# Editing a nanobody against a plipastatin synthase carrier domain

The target was the carrier domain of plipastatin synthase subunit B from *Bacillus subtilis*.

Target sequence: SPRNEIETVMAEIWEELLNVDELGVSANFFKLGGDSIKALQVCARLKQRGFETTVREMFEHQTLGELSARVRKDV

Starting nanobody, numbered sequentially along the chain: EVQLVESGGGLVQPGRSLTLSCAASGSISSSNTMGWYRQAPGKQRELVAAINSGESAYADSVKGRFTISRDNAKNSIYLQMNSLRPEDTALYYCARQDPRGPGYAYWGQGTQVTVSS

Folding the sequences together gives this model.
Amino acid sequence: SPRNEIETVMAEIWEELLNVDELGVSANFFKLGGDSIKALQVCARLKQRGFETTVREMFEHQTLGELSARVRKDV
Amino acid sequence: EVQLVESGGGLVQPGRSLTLSCAASGSISSSNTMGWYRQAPGKQRELVAAINSGESAYADSVKGRFTISRDNAKNSIYLQMNSLRPEDTALYYCARQDPRGPGYAYWGQGTQVTVSS
């Protein structure tokens, strides 16, 4: 289960884009059917919510927990 | 095995257009995600546009100016680049995402796009 605000927002976005439910911190974006298109969509939706990440960071930190720890609040 | 060959780069003035092509030697099914990346000198490679069987997506910096497309009969993808700007100057790569994860993507050799007044 998500452990904080960033993980909760990330889980909501992944659940919608990947058509999955009840994601935990160990969920892997690409094993769940993520791709470069969905990665760009994640970045856009996170930015709308005030958070920033990159597609490169998503490829390097593929689980919900790992990526959420790298996400920055947009200033 | 997949081999990717980019073409169509060149030197153009700001505001002009170019079309990049990427021909694949292996099968590109409509379900495979393909993309265009670019790398400017001293910067990290960035994803510019991606396409699969049902949708396409773009980086914010190119939305409204670039269009990615695919021709399955020719086993090729394209990037139509309109309203080019000096900041679009980069080496452009075609890539195929490996179904097992992004660390296994297949890459072409790149085609240079230079936008200079």
């Amino acid at each position: 289960s998500p452990r904080n605000e960033i993980e909760t927002v990330m889980a909501e976005i992944w659940e919608e884009l990947l058509n999955v439910d009840e994601l935990g911190v160990s969920a892997n974006f690409f094993k769940l059917g993520g791709d470069s298109i969905k990665a760009l969509q994640v970045c856009a939706r996170l930015k709308q919510r005030g958070f920033e990440t990159t597609v490169r960071e998503m490829f390097e930190h593929q689980t919900l927990g790992e990526l959420s720890a790298r996400v920055r609040k947009d200033v | 095995e997949v081999q990717l060959v980019e073409s169509g780069g060149g030197l153009v003035q700001p505001g002009r257009s170019l079309t990049l092509s990427c021909a694949a030697s292996g099968s590109i099914s409509s379900s495979n995600t393909m993309g265009w990346y670019r790398q400017a000198p001293g910067k990290q490679r960035e994803l510019v546009a991606a396409i699969n069987s049902g949708e396409s997506a773009y980086a914010d910096s190119v939305k409204g100016r670039f269009t990615i497309s695919r021709d399955n009969a020719k086993n090729s993808i394209y990037l139509q680049m309109n309203s080019l700007r000096p900041e679009d100057t980069a080496l452009y790569y075609c890539a195929r995402q490996d179904p097992r994860g992004p660390g296994y993507a297949y890459w072409g050799q790149g085609t240079q796009v230079t936008v200079s007044s």

All structures and binding outcomes here were computed rather than measured.

## Trial 1

With A50Y, I51Y and A57M in the binder's CDR2 loop and P102F in CDR3, the predicted verdict was impaired binding. All four added bulk, but neither this variant nor the starting design docked convincingly, so contacts could not explain the result. The starting design remained the current lead.

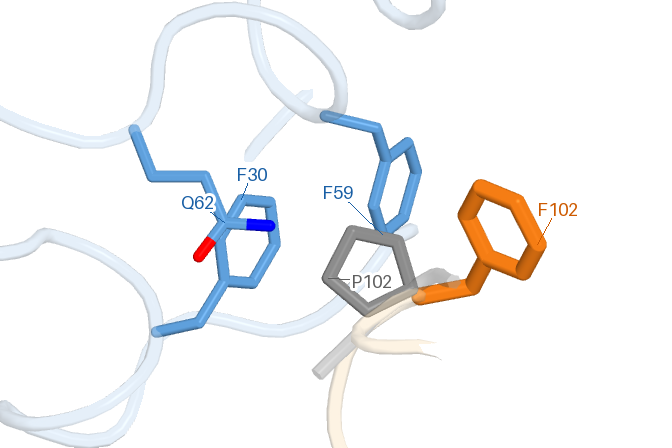
P102F near target F30, F59 and Q62, with the old side chain gray, the new one orange and target residues blue. These views use one predicted model apiece and draw its polar contacts as dashes; the discussion ignores those that don't recur across predictions.

## Trial 2

Status of T33A in CDR1 and E55D in CDR2: predicted affinity fell below the current lead's. Both side chains became shorter, and position 55 kept its negative charge. There was still no reliable binding geometry to interpret, and the edits were dropped.

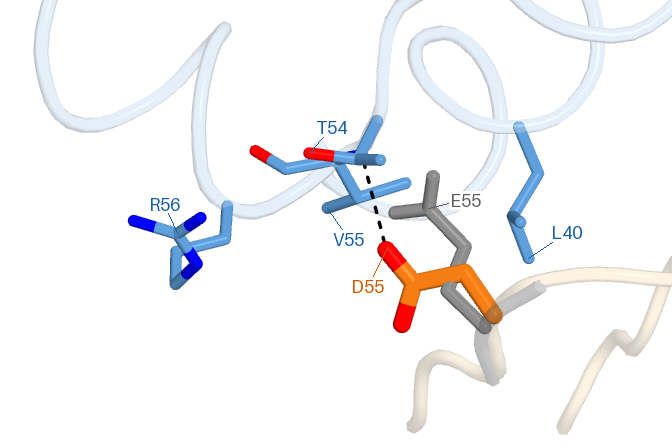
E55D near target L40, T54, V55 and R56, with the old binder overlaid on the new pose.

## Trial 3

Consider A50E and Y58P in CDR2, with Q97R in CDR3. Modelled affinity was lower than the current lead's. Buried charges can be costly and proline restricts the backbone, but with the binder's placement still uncertain, neither explanation could be checked. None was kept.

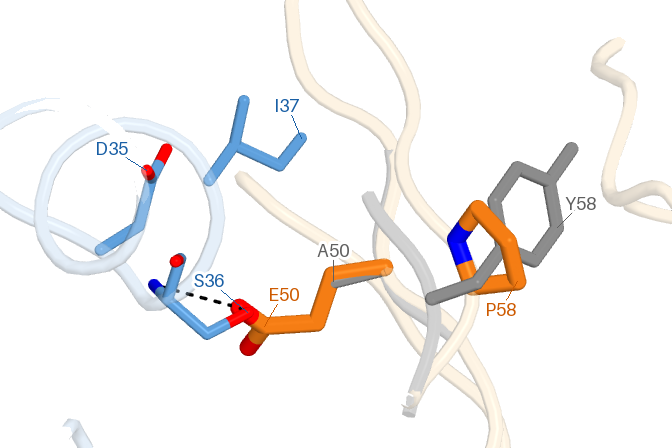
A50E and Y58P near target D35, S36 and I37, with the old binder overlaid on the new pose.

## Trial 4

T33S, E55Q, A57G and A105L, when placed in the current lead, shifted predicted binding favorably. A credible complex emerged, with CDR3's L105 against target F59 and CDR2's Q55 against target I37. Binder S33 brushed target D35 and S36, while binder G57 grazed target I37 and L40.

Leucine offers an aromatic ring more nonpolar surface than alanine does, and glutamine is easier than charged glutamate to bury beside isoleucine. Either might have helped, but no edit was tested alone. All four were carried forward.

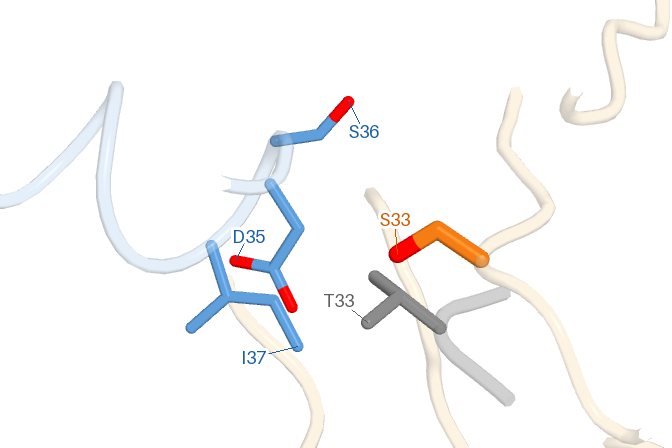
T33S beside target D35, S36 and I37.

## Trial 5

The variant with S56F and L105I seemed, in the predictions, to bind far less strongly than the current lead. Binder S56 had skimmed target I37, and binder L105 had rested on target F59; now no dependable arrangement remained. A bulky CDR2 ring or isoleucine's different branching might have spoiled the fit. Both were discarded.

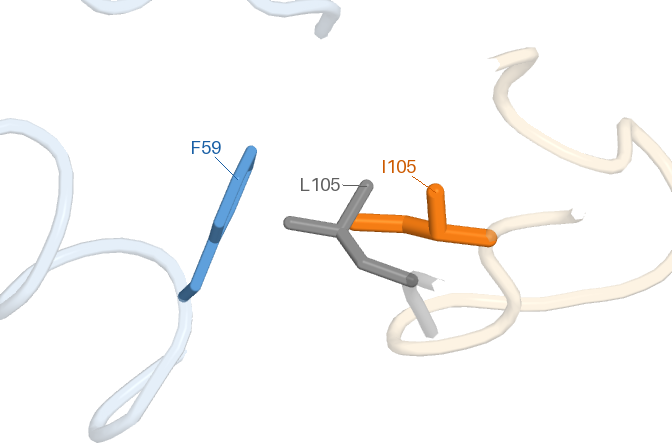
L105I beside target F59.

## Trial 6

Quick pass on S33T and G57R: they seemed to hurt predicted binding badly. Light contacts from binder S33 to target D35 and S36, and from binder G57 to target I37 and L40, gave way to uncertain docking. One or both sites may have lacked room for a larger residue. The current lead stood.

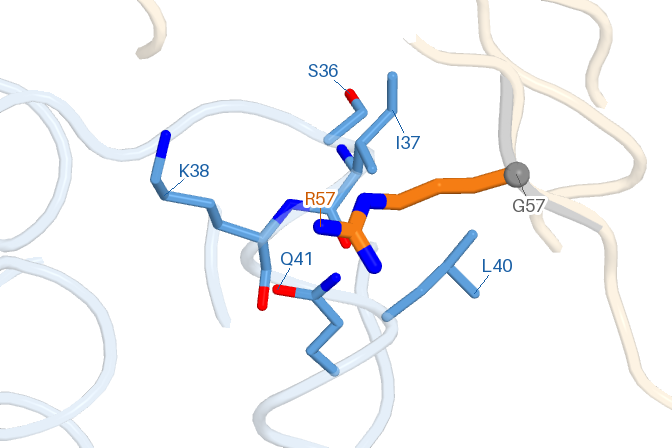
G57R near target I37, L40 and Q41, with the variant overlaid on the earlier pose.

## Trial 7

When S33R and A59K were introduced, the computed verdict was severely impaired binding. Binder S33 had lightly met target D35 and S36, as CDR2's A59 had met target L40. Arginine near an aspartate might suggest a salt bridge, but these two long, positive side chains yielded no trustworthy complex and were dropped.

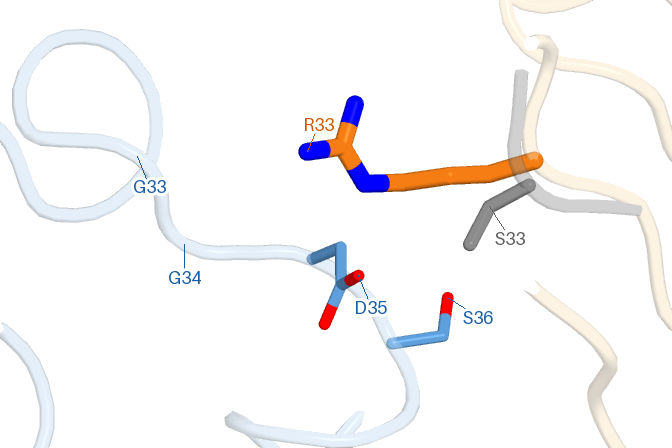
S33R near target G34, D35 and S36, with the variant overlaid on the earlier pose.

## Trial 8

Status of N52R and G57Y in CDR2: expected affinity was greatly diminished. Binder N52 had hydrogen-bonded to target D35 while leaning on target I37, which binder G57 also grazed. The variant could not be placed reliably, perhaps because larger side chains disrupted this compact arrangement. Neither edit stayed.

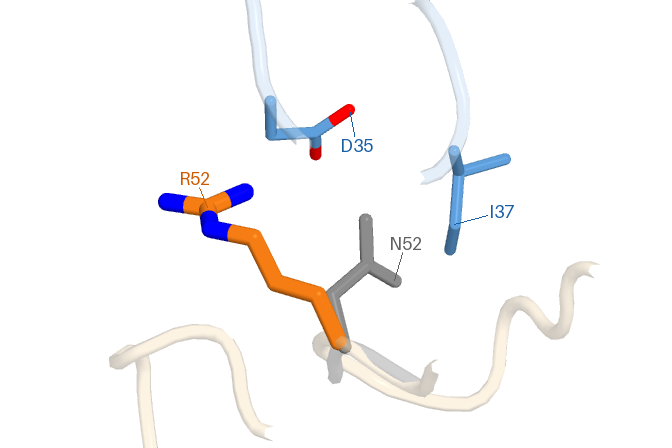
N52R beside target D35 and I37, with the variant overlaid on the earlier pose.

## Trial 9

Consider A50Y and G103Y. Predicted affinity fell sharply, leaving the current lead in place. Binder A50 had nestled against target S36, and the backbone of CDR3's G103 had hydrogen-bonded to target Q62. With tyrosines replacing both small residues, docking became uncertain, possibly through crowding.

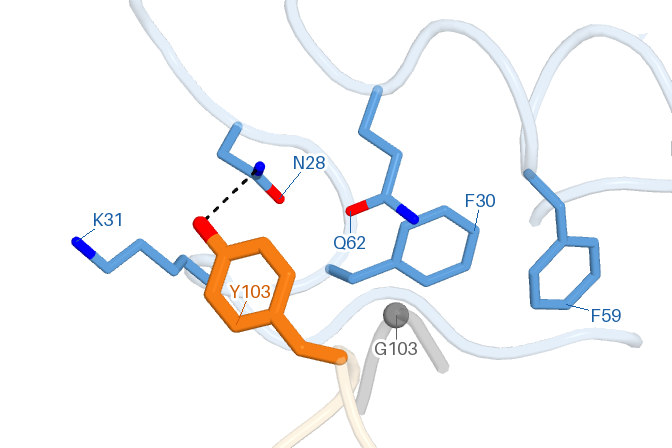
G103Y near target F30, K31, F59 and Q62.

## Trial 10

S30D in CDR1 and G54K in CDR2, added to the current lead, shifted modelled binding favorably and were kept. Neither position touched the target consistently, before or after. Elsewhere, binder Q97 gained a hydrogen bond to the backbone of target G34 and settled against target D35 and F59. The benefit may have been indirect; the contacts did not reveal how it arose.

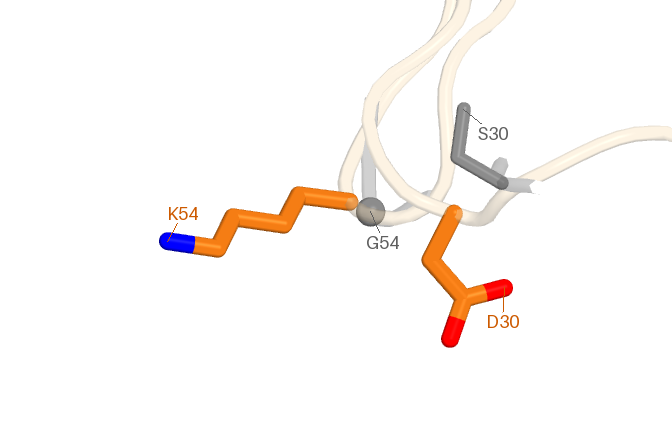
S30D and G54K, with the old binder overlaid on the new pose and no target residue close enough to draw.

## Trial 11

The N52L and Q97E variant appeared to bind much more weakly than the current lead in the predictions, and had no well-defined placement. Leucine could not reproduce binder N52's side-chain hydrogen bonding near target D35. Glutamate would bring a negative charge toward that same aspartate and, unlike binder Q97, offer no side-chain donor for target G34's backbone. Either could have mattered, and both were rejected.

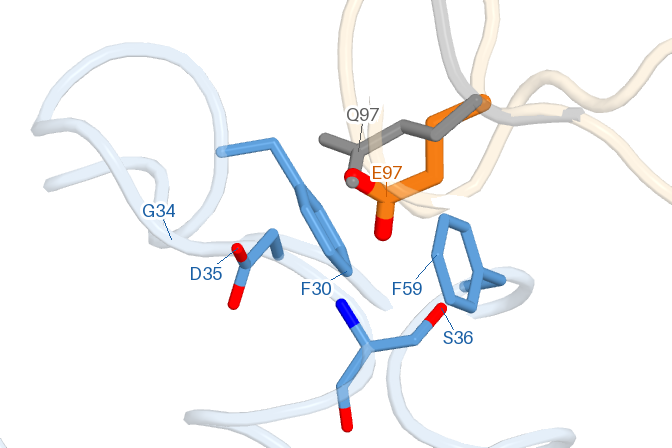
Q97E near target G34, D35 and F59, with the variant overlaid on the earlier pose.

## Trial 12

Quick pass on G101N and G103T in CDR3: they seemed to help predicted binding greatly. In the current lead, G103 had only brushed target F30, F59 and Q62. Threonine fitted against target K31 and Q62, with its backbone hydrogen-bonding to the latter, although binder Q97 lost its packing against target F59.

Binder position 101 made no lasting contact in either form, but could have influenced the loop's shape, so credit belonged to the pair. Both were carried forward.

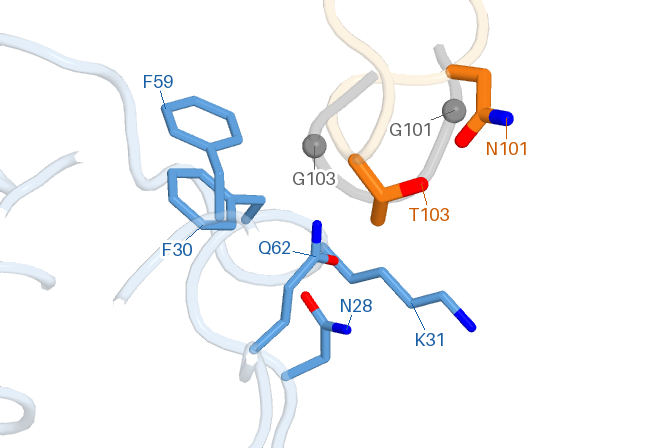
G103T and G101N, with target F30, K31, F59 and Q62.

## Trial 13

With Y58M and T103I introduced, the predicted verdict was a large loss of binding. Binder position 58 still just reached target L40. Binder I103 lay against target F30 and F59, giving up threonine's contacts with target K31 and Q62.

Binder L47 and Q97 gained contacts with target S36, but the hydrogen bonds from binder N52 to target D35 and binder Q97 to target G34 vanished, as did binder L105's packing against target F59. The more hydrophobic isoleucine may have drawn the loop toward the aromatic rings at the wider interface's expense. Both edits were dropped.

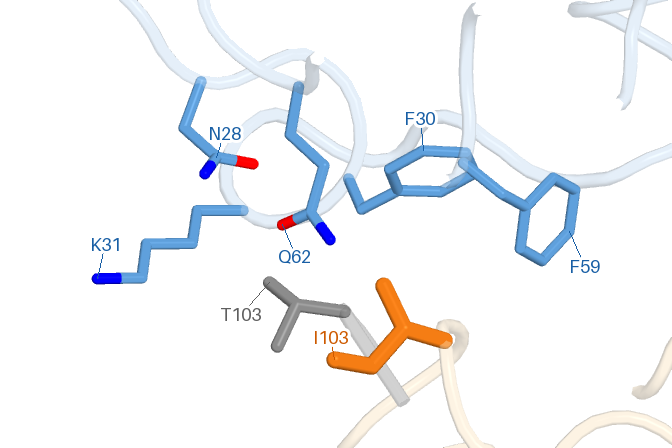
T103I near target F30, K31, F59 and Q62.

## Trial 14

Status of I51M, Q55Y, T103Y and L105W: computed affinity was far below the current lead's. Binder Q55 and, faintly, I51 had met target I37; binder T103 had engaged target K31 and Q62; and binder L105 had met target F59. The new aromatic bulk may have been excessive, but no convincing complex remained to show where. None was retained.

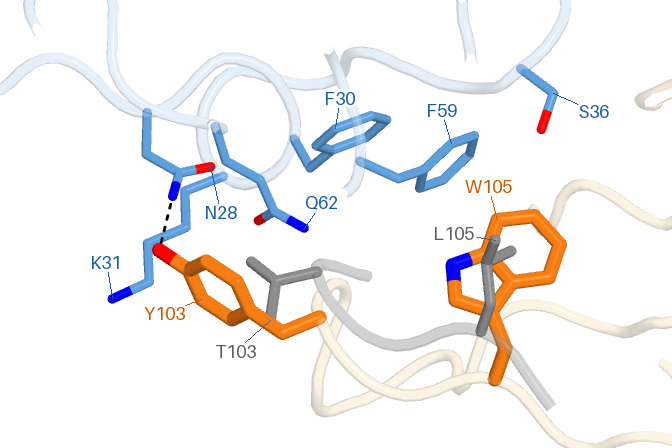
T103Y and L105W near target F30, K31, F59 and Q62.

## Trial 15

Consider D98S, T103G and Y104K, all in CDR3. Predicted affinity rose, and this variant became the current lead. Restoring binder G103 gave up packing against target K31 and Q62 but preserved the backbone hydrogen bond to Q62. Binder Q97 also regained its contact with target F59.

Binder positions 98 and 104 had no persistent target contact before or after, though their edits made the loop more positive. The cause of the gain was unresolved, but threonine's side chain appeared dispensable in this setting.

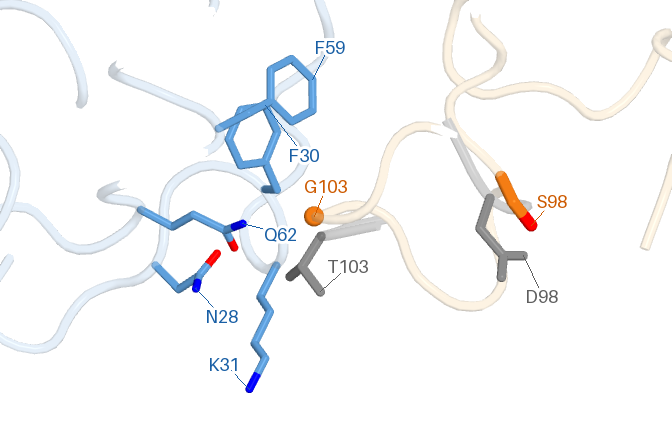
T103G and D98S, with target F30, K31, F59 and Q62.

## Trial 16

N32D, Q55R and P102G, placed in the current lead, shifted expected binding sharply downward and were discarded. CDR1's position 32 lost its faint contact with target D35, possibly through charge repulsion. Binder R55 still lay against target I37, but binder G102 only grazed target F30, where proline's rigid ring had packed.

Binder S33 also lost the hydrogen bonds it had by then formed with target S36, and binder N52 slipped off target I37, suggesting a wider disturbance.

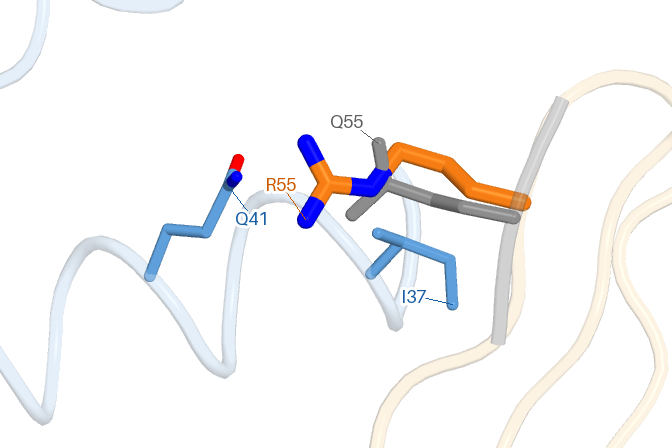
Q55R beside target I37 and Q41.

## Trial 17

The variant with N32K, S33G, S56K and Y58M seemed, as modelled, to bind far less strongly than the current lead, and was not kept. Binder K32 and G33 made no sustained target contact, whereas N32 had brushed target D35, and S33 had rested against that aspartate while hydrogen-bonding to target S36. Binder positions 56 and 58 remained marginal contacts for target I37 and L40.

Binder N52 lost its packing against target I37, and binder Q97 its hydrogen bond to target G34. Removing serine's hydroxyl was a plausible contributor, though not isolated.

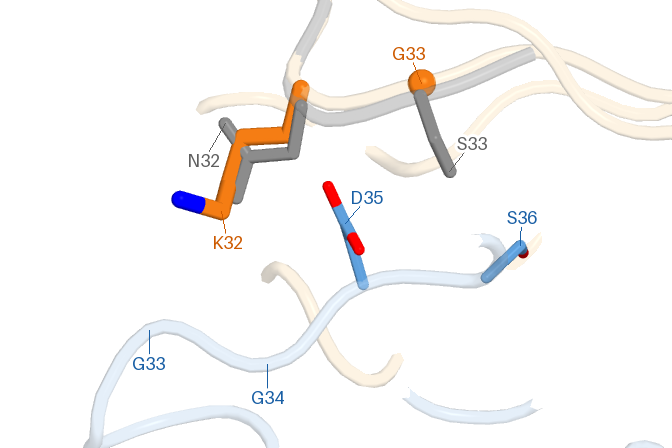
S33G and N32K near target G34, D35 and S36.

## What this target wants from a binder

The best design came from trial 15, with a confidently modelled interface and far better predicted binding than the start. It carried S30D, T33S, G54K, E55Q, A57G, D98S, G101N, Y104K and A105L.

Final sequence: EVQLVESGGGLVQPGRSLTLSCAASGSISDSNSMGWYRQAPGKQRELVAAINSKQSGYADSVKGRFTISRDNAKNSIYLQMNSLRPEDTALYYCARQSPRNPGKLYWGQGTQVTVSS

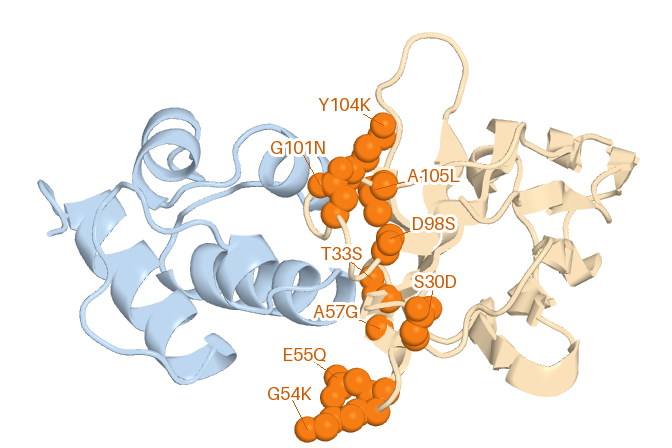
The final complex, with the target pale blue, the binder pale orange and side chains that differ from the start as orange spheres.

The predictions favored neutral hydrogen-bonding partners for the target's G34, D35 and S36. Binder Q97 bonded to the first residue's backbone, binder N52 to the aspartate, and binder S33 to both the serine's side chain and its backbone.

Around that polar center, they favored modestly sized packing groups: binder L105 against target F59, P102 against target F30, A50 against target S36 and I37, and Q55 against target I37. In the binder's framework, L47 met target L40 and V55, and Q44 met target R56. At binder position 103, glycine and threonine both supported a backbone hydrogen bond to target Q62.

The predictions disfavored combinations that put bulky residues at binder positions 33, 50, 57 or 103, removed the hydroxyl at 33, or replaced N52, Q97, P102 or L105. Because every trial combined edits, these are inferred preferences, pointing toward a binder that preserves its polar contacts and packs closely without crowding them.